The target was a DUF58 domain-containing protein from Actinomycetota.

Target sequence: MVLAAAEVSRLERLQLATSRRLAGHLSGEHRSPRAGTSLDFAGHRPYTPGDDLRRVDWPALARLDTPLVRLFDAEEDRDVRVLVDTSASMGYGGKLRQAVRLAGALGVVAMARRDATWLHTTARAAPRRFRGSAGVPALLDALADLAPAGPTALVDAALDLAARPGPPGISVLVSDLLDEDWEASVRRLAARGGEAIVAHVLGEVDLHPDLDGDLDLVDAETGRSVPVSLSAAARAVYERRVARWLESVAAACRSAGVEHLVVPAEADIVPLLLGAWRQAGALR

Starting binder sequence: SREEEQDRQMREGLRRFAAAARAAGLPPINPLPLDTLLEVLRRYPGISSFTIDYKGLRFTVRLQ

In silico complex, binder last:
């Protein structure tokens, strides 16, 4: 089961916060979205050549003898594209399970607001589209079928997503980013031009791996073997490299205008979205 | 240099170790643990070989 019914109900009240990320709220700037979005709500302006004639307010023309067009709300692209990394590394530490739970949660949020959700994977299958609250069971079934397999082709999958036709929308990459070219994947995601989120899924095995094992080193001059325990020697090195790597991921995302959100594989996904992701401005 | 060549041989050996682990059906070894092993190995100059015992797989890399 990807999500329980109670979890679905709680998620249906959330909304992805696309306009606030574009306004740069997380950089310490407190900008009002009023100028752009308030002008997008119910109003009129004079018709100009090239306007969609279906938007002309014919009753107003009859009353005021002036062709006016109704202003629709500004069209932020409402489709949500979720790219789930299904590479072999995602099969450890509960990462794929968490990734499918997150993708399901984002899909519920989007489709409760009548947005479509597209499911992309690092497998070669075509992306699948899901719409409306009636599409939620089908999305959850598709996510339940995902299995870890194959090489890490994250850059190619990100490029394919970015190249898809239509408005840019919201793109979410769900991955442990253990691909050599993870930075290129972030740049490809950002190149689509809409809002982009990297949901960086990490398990206990990634942060504190069990490096139980032994090395036998043979001295070239004496031929003698020297045993070295990996657990003590490698753990401090690994933890330092992970910390630097996490900092580099966060910096690359910031530089590309991509939201970087860490998703612990063991965390409850609904409290995570209601708390940390809302505070980061990814949800309302 | 000799240090650069030994480092290259260590990296190549570690990649073969990761491939052997995958072929044996063991948990995949991602780049961060491999880089960590490389950094540990760099602390021991003057070795001619190393053997890794990982979850029952013993894998030996010889250095020239």
């Amino acid at each position: 089961m990807v999500l329980a019914a109670a979890e679905v109900s709680r998620l249906e009240r959330l909304q992805l916060a696309t306009s606030r990320r574009l306004a740069g709220h997380l950089s310490g700037e407190h900008r009002s979205p009023r100028a752009g979005t308030s002008l997008d709500f119910a109003g009129h302006r004079p018709y100009t050549p090239g306007d969609d004639l279906r938007r002309v307010d014919w009753p107003a023309l009859a009353r005021l003898d002036t062709p006016l067009v109704r202003l629709f709300d500004a069209e932020e692209d409402r489709d949500v594209r979720v790219l789930v990394d299904t590479s072999a590394s995602m099969g450890y530490g509960g990462k794929l399970r968490q990734a499918v739970r997150l993708a399901g949660a984002l899909g519920v949020v989007a489709m409760a607001r009548r947005d479509a959700t597209w499911l992309h994977t690092t497998a070669r299958a075509a992306p699948r589209r899901f719409r409306g609250s009636a599409g939620v069971p089908a999305l959850l079934d598709a996510l339940a079928d995902l299995a870890p397999a194959g090489p890490t082709a994250l850059v190619d999958a990100a490029l394919d997503l970015a190249a898809r036709p239509g408005p840019p929308g919201i793109s979410v990459l769900v991955s442990d980013l253990l691909d050599e070219d993870w930075e290129a994947s972030v740049r490809r995601l950002a190149a689509r031009g809409g809002e982009a989120i990297v949901a960086h899924v990490l398990g206990e095995v990634d942060l504190h791996p069990d490096l139980d094992g032994d090395l036998d080193l043979v001295d070239a001059e004496t031929g003698r073997s020297v045993p070295v325990s990996l657990s003590a020697a490698a753990r401090a090195v690994y933890e330092r490299r992970v910390a630097r790597w996490l900092e580099s991921v966060a910096a690359a995302c910031r530089s590309a205008g991509v939201e970087h959100l860490v998703v612990p594989a063991e965390a409850d996904i609904v409290p995570l979205l209601l708390g940390a992701w809302r505070q980061a401005g990814a949800l309302r | 240099s000799r240090e650069e060549e030994q480092d290259r041989q260590m990296r190549e050996g570690l990649r073969r170790f990761a491939a052997a682990a995958r072929a044996a059906g063991l948990p995949p070894i991602n780049p961060l643990p491999l880089d960590t092993l490389l950094e540990v190995l760099r602390r021991y100059p003057g070795i001619s070989s190393f053997t890794i015992d990982y979850k029952g797989l013993r894998f030996t890399v010889r250095l020239q």

All structures and binding effects described here were computed, and none were measured.

## Design 1: P33M+K55Y

P33M+K55Y was predicted to bind far better than the starting binder and became the current lead. In the binder's second helix, P33 had touched target Y238, while the longer M33 also reached P209 and L211. In a binder loop, K55 had lacked a steady partner, whereas Y55 lay against target D210 and hydrogen-bonded to its backbone. Binder N30 also gained a hydrogen bond to target Y238. Covering more of the target's loop probably helped, though neither substitution was tested alone.

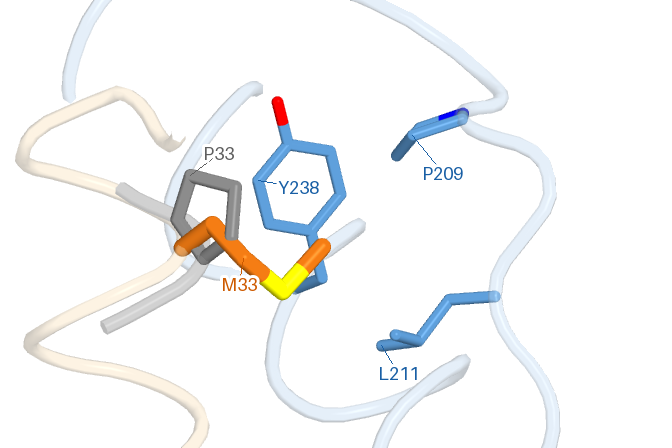
P33M, with the old side chain in gray, the new one in orange, and target P209, L211 and Y238 in blue. The close-ups each come from a single predicted structure, whose polar contacts are dashed; the discussion ignores those that don't recur across predictions.

## Design 2: E39M

With E39M, the modelled interaction got weaker. Methionine preserved this second-helix position's contact with target V237 but gave up the salt bridges to R240 and R241, suggesting that the negative charge mattered.

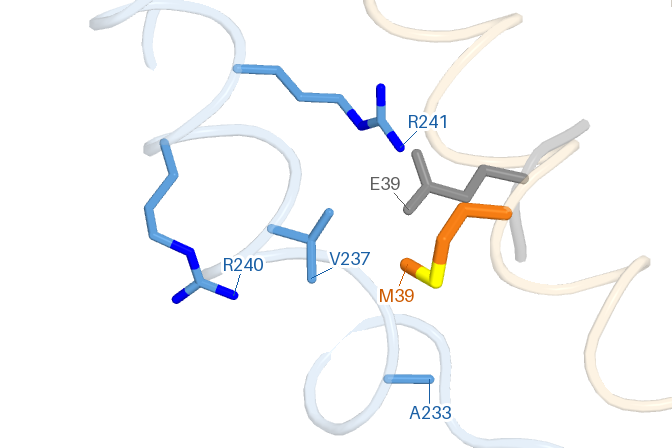
E39M beside target V237, R240 and R241.

## Design 3: T36Q

T36Q was expected to hurt binding. In the second helix, T36 had nestled against target A234, V237 and Y238. Glutamine added a hydrogen bond to the A234 backbone, but binder E39 lost target V237, and binder V40 lost A233 and A234. The longer side chain may have held the helices apart.

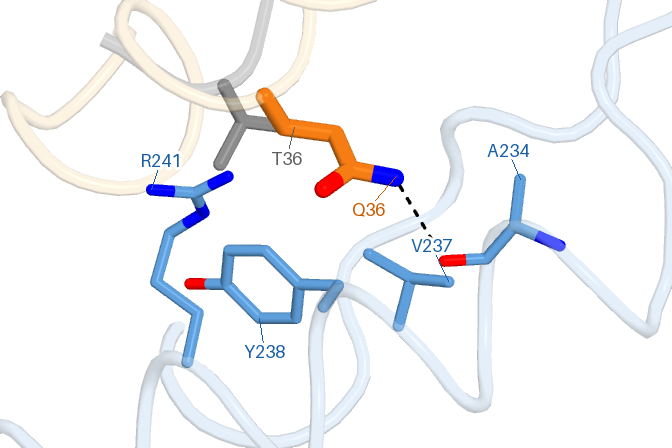
T36Q among target A234, V237, Y238 and R241.

## Design 4: L32F+D53E

L32F+D53E was predicted to bind worse. In the second helix, F32 kept leucine's contacts with target Y238, V242 and W245 and added L178 and R241. Binder strand position 53 only grazed the target with either acid. The contacts did not explain the decline.

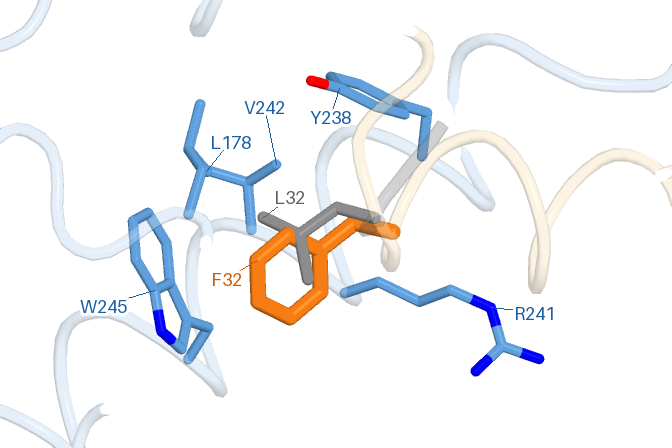
L32F with target L178, Y238, R241, V242 and W245.

## Design 5: S49K

S49K was predicted to be harmless, but it was not kept. On the binder's first strand, S49 had only brushed target D216, whereas lysine formed a salt bridge with it. Such pairs often yield little when water competes for the charges.

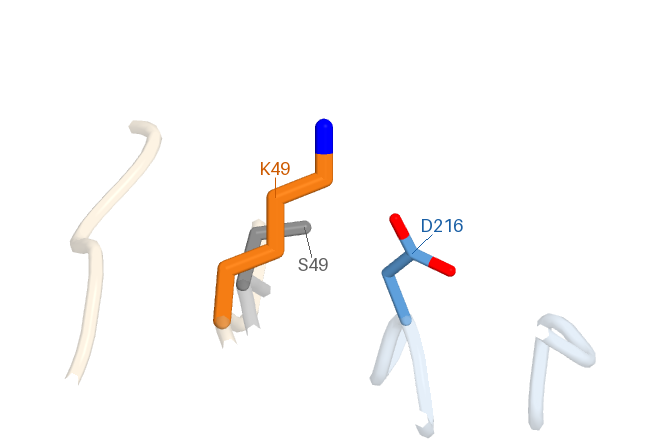
S49K next to target D216.

## Design 6: L26F

L26F left the modelled interaction about as strong as before and was set aside. The backbone of this binder loop residue had hydrogen-bonded to target Y92. With phenylalanine, only a glancing contact remained, so that bond appeared dispensable.

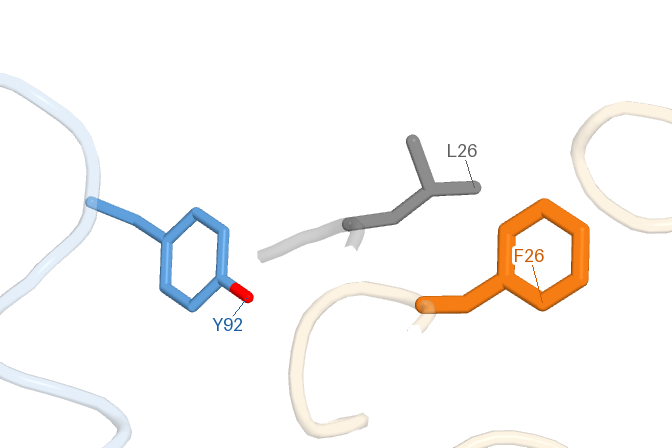
L26F near target Y92.

## Design 7: T51L+I52N

T51L+I52N was predicted to be severely damaging. On the first strand, T51 had skimmed target D214, and L51 now met L217. Binder I52 had rested against target L230, but N52 found no lasting partner, and the binder shifted on the target. Replacing a hydrophobic side chain with a polar amide was a plausible cause, although T51L could have contributed.

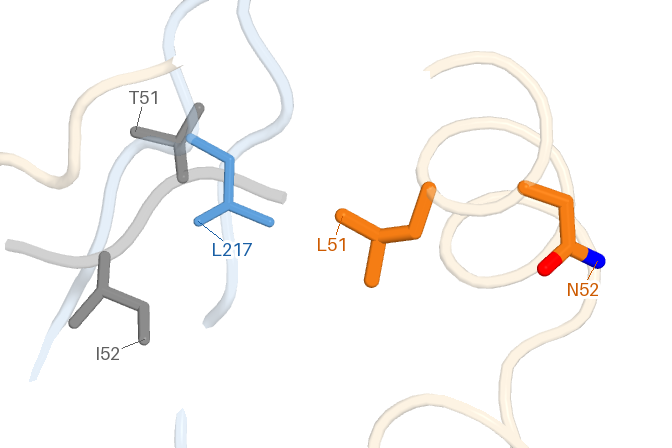
T51L+I52N near target L217, with the old binder superimposed on the new pose.

## Design 8: V40I+G46Y

V40I+G46Y was predicted to be tolerated, without displacing the current lead. In the second helix, I40 touched target A233 and A234 just as valine had. Binder loop residue 46, previously in faint contact, gained a backbone hydrogen bond with target A220. Losses elsewhere, including binder I52 against target L230, may have offset any benefit.

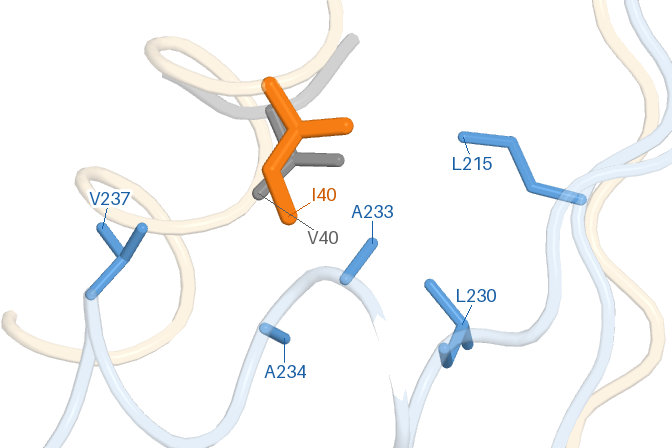
V40I with target L230, A233, A234 and V237.

## Design 9: P31F

P31F was predicted to bind better and joined P33M+K55Y in the current lead. At the start of the second helix, proline had reached only target L178. Phenylalanine extended across L178, D179, E180, W182 and W245, probably burying more surface. Elsewhere, binder R15 gained a salt bridge to target E180, and binder D53 a backbone hydrogen bond with target D214.

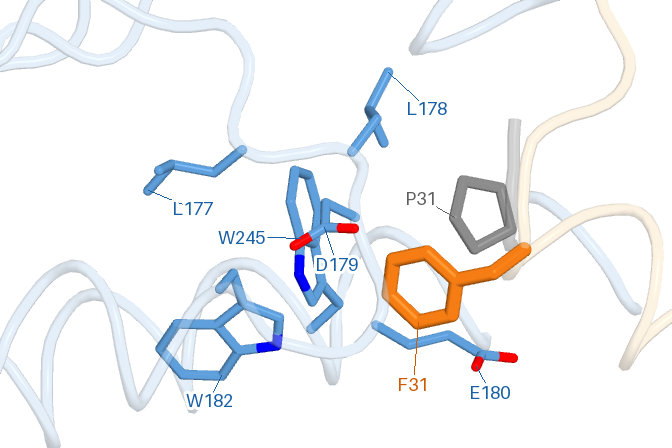
P31F against target L178, D179, E180, W182 and W245.

## Design 10: T36Q+G46Y

The modelled interaction got much weaker with T36Q+G46Y. Binder loop residue 46 kept its backbone bond to target A220. Unlike threonine, Q36 hydrogen-bonded to the backbone of target A234 and Y238, but its binder neighbours L32, E39 and V40 each lost contact with part of that helix. This echoed design 3 and suggested crowding, though G46Y may have added to the larger drop.

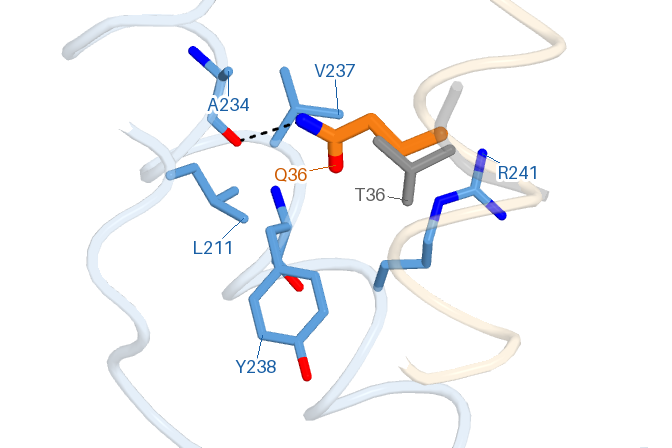
T36Q beside target L211, A234, V237, Y238 and R241.

## Design 11: Y44L+Y55F

Y44L+Y55F, both in binder loops, was expected to make little difference and was not adopted. L44 retained tyrosine's contact with target L217 but lost V228. F55 kept the contact and backbone bond with target D212 and also touched D210, so the Y55 hydroxyl seemed unnecessary.

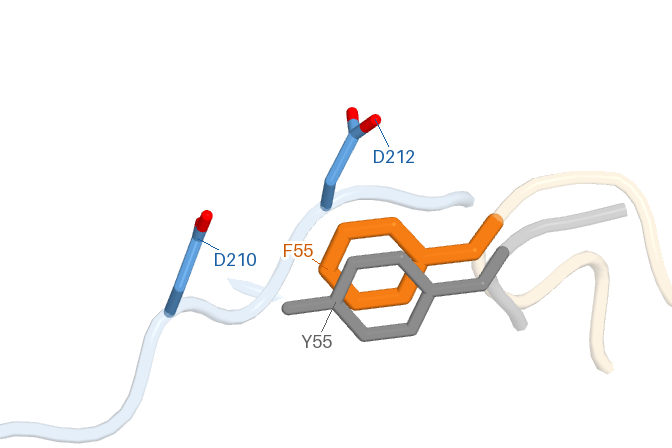
Y55F alongside target D210 and D212.

## Design 12: N30W+M33V

N30W+M33V was predicted to bind far worse. In the loop before the second helix, W30 still touched target L178 but lacked asparagine's hydrogen bond to Y238. Binder V33 kept target Y238 but fell short of L211, which methionine had reached. Either loss could have mattered, as could valine's poorer fit to helices.

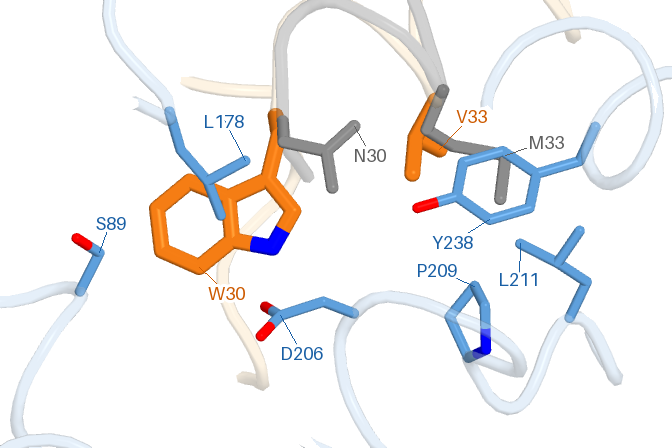
N30W+M33V with target L178, P209, L211 and Y238.

## Design 13: S49L

Predicted binding held steady with S49L, and the current lead stayed. The binder strand kept its backbone hydrogen bond to target V218, and leucine added side-chain contact there. As in design 5, the side chain at this position seemed to matter little.

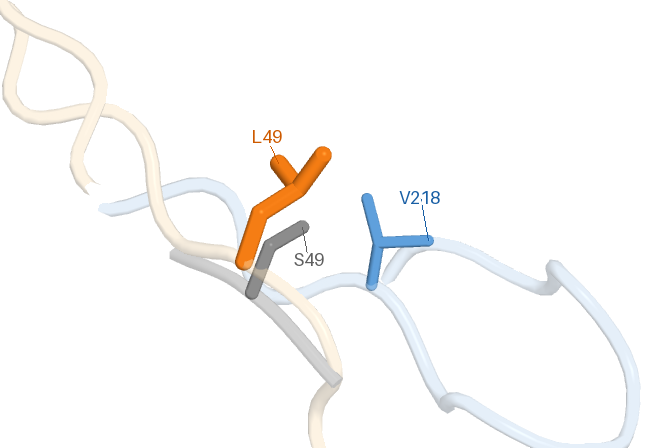
S49L next to target V218.

## Design 14: T51S

T51S was predicted to be harmless and was not carried forward. Both residues joined the binder's first strand to target D216 through a backbone hydrogen bond, which apparently had no need of threonine's methyl group.

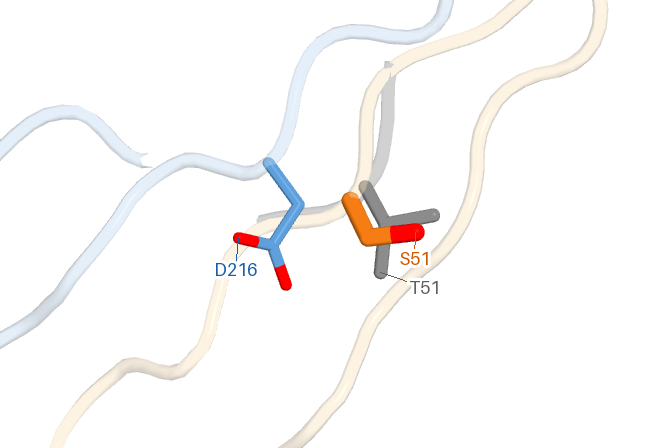
T51S beside target D216.

## Design 15: I52K

I52K was predicted to be harmful. Lysine kept this strand position's contact with target L215, reached L230 and hydrogen-bonded to the D212 backbone. However, binder V40 lost target A233 and A234, and binder R15 lost its salt bridge. Accommodating a charge beside the target's leucines may have disturbed the fit.

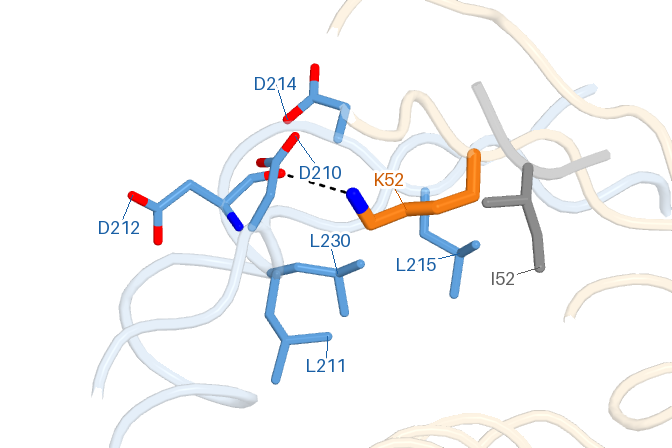
I52K among target D212, L215 and L230.

## Design 16: R22E+F31I

R22E+F31I was expected neither to help nor to hurt, and the current lead stood. In the binder's first helix, position 22 remained at the fringe near target A88. Binder I31 held target L178, D179 and E180 but lost W182 and W245, hinting that covering the loop mattered more than reaching the tryptophans.

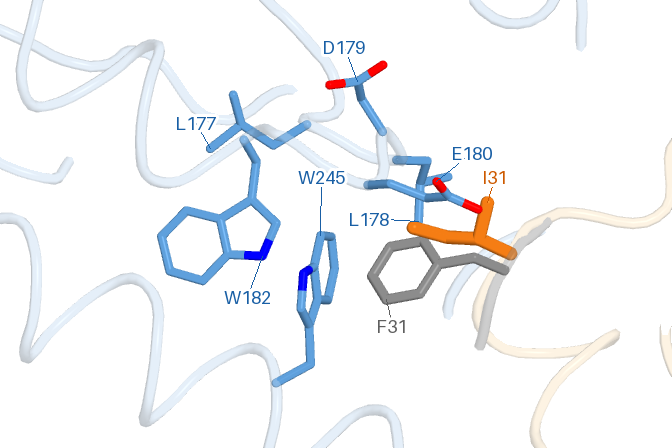
F31I with target L178, D179, E180, W182 and W245.

## Design 17: R15K+P28D

R15K+P28D was predicted to be tolerated but was not retained. In the first helix, K15 lost arginine's salt bridge to target E180. In a binder loop, D28 touched target Y92 as proline had, although neighbouring P27 lost that contact. Neither loss appeared important.

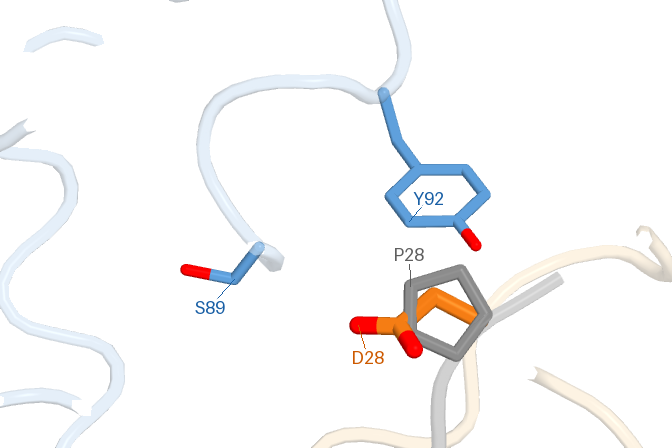
P28D near target S89 and Y92.

## The final lead

The best binder overall was design 9, carrying P31F+M33 and Y55 from the first design, or P31F+P33M+K55Y in full. It was predicted to bind far better than the start, and its interface was modelled with confidence.

Final sequence: SREEEQDRQMREGLRRFAAAARAAGLPPINFLMLDTLLEVLRRYPGISSFTIDYYGLRFTVRLQ

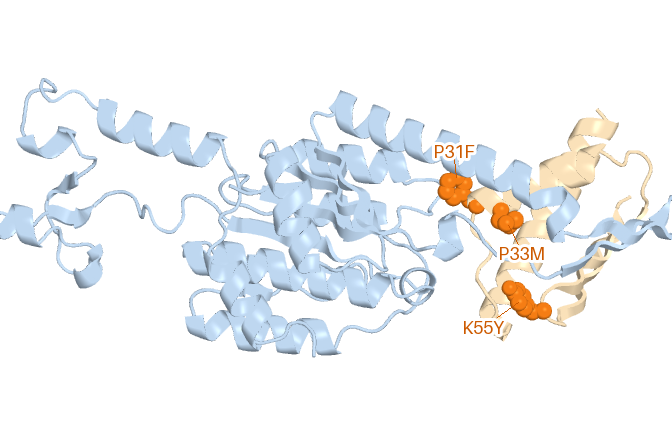
The final complex, with the target in pale blue, the binder in pale orange and the substituted side chains as orange spheres.

## What this target wants

The predictions favored a binder helix fitted closely against the target helix spanning A233 to W245. They preferred a large hydrophobic residue at binder position 31, covering target L178 to E180, a compact threonine at 36, and glutamate at 39 facing target R240 and R241. The best model also used binder N30 to hydrogen-bond to target Y238, L32 to meet V242 and W245, M33 to reach L211, and an aromatic residue at 55 beside D212. Those four binder positions were changed only in paired substitutions, so their individual roles remained inferences.

Along target D214 to A220, the predictions favored backbone pairing with the binder's first strand and a hydrophobic residue at binder position 52, while 49 and 51 allowed some variation. They argued against glutamine at 36, removing the charge at 39 and lysine at 52, and against L32F+D53E, T51L+I52N and N30W+M33V. New hydrogen bonds were not expected to help when they came at the cost of close contact between the helices.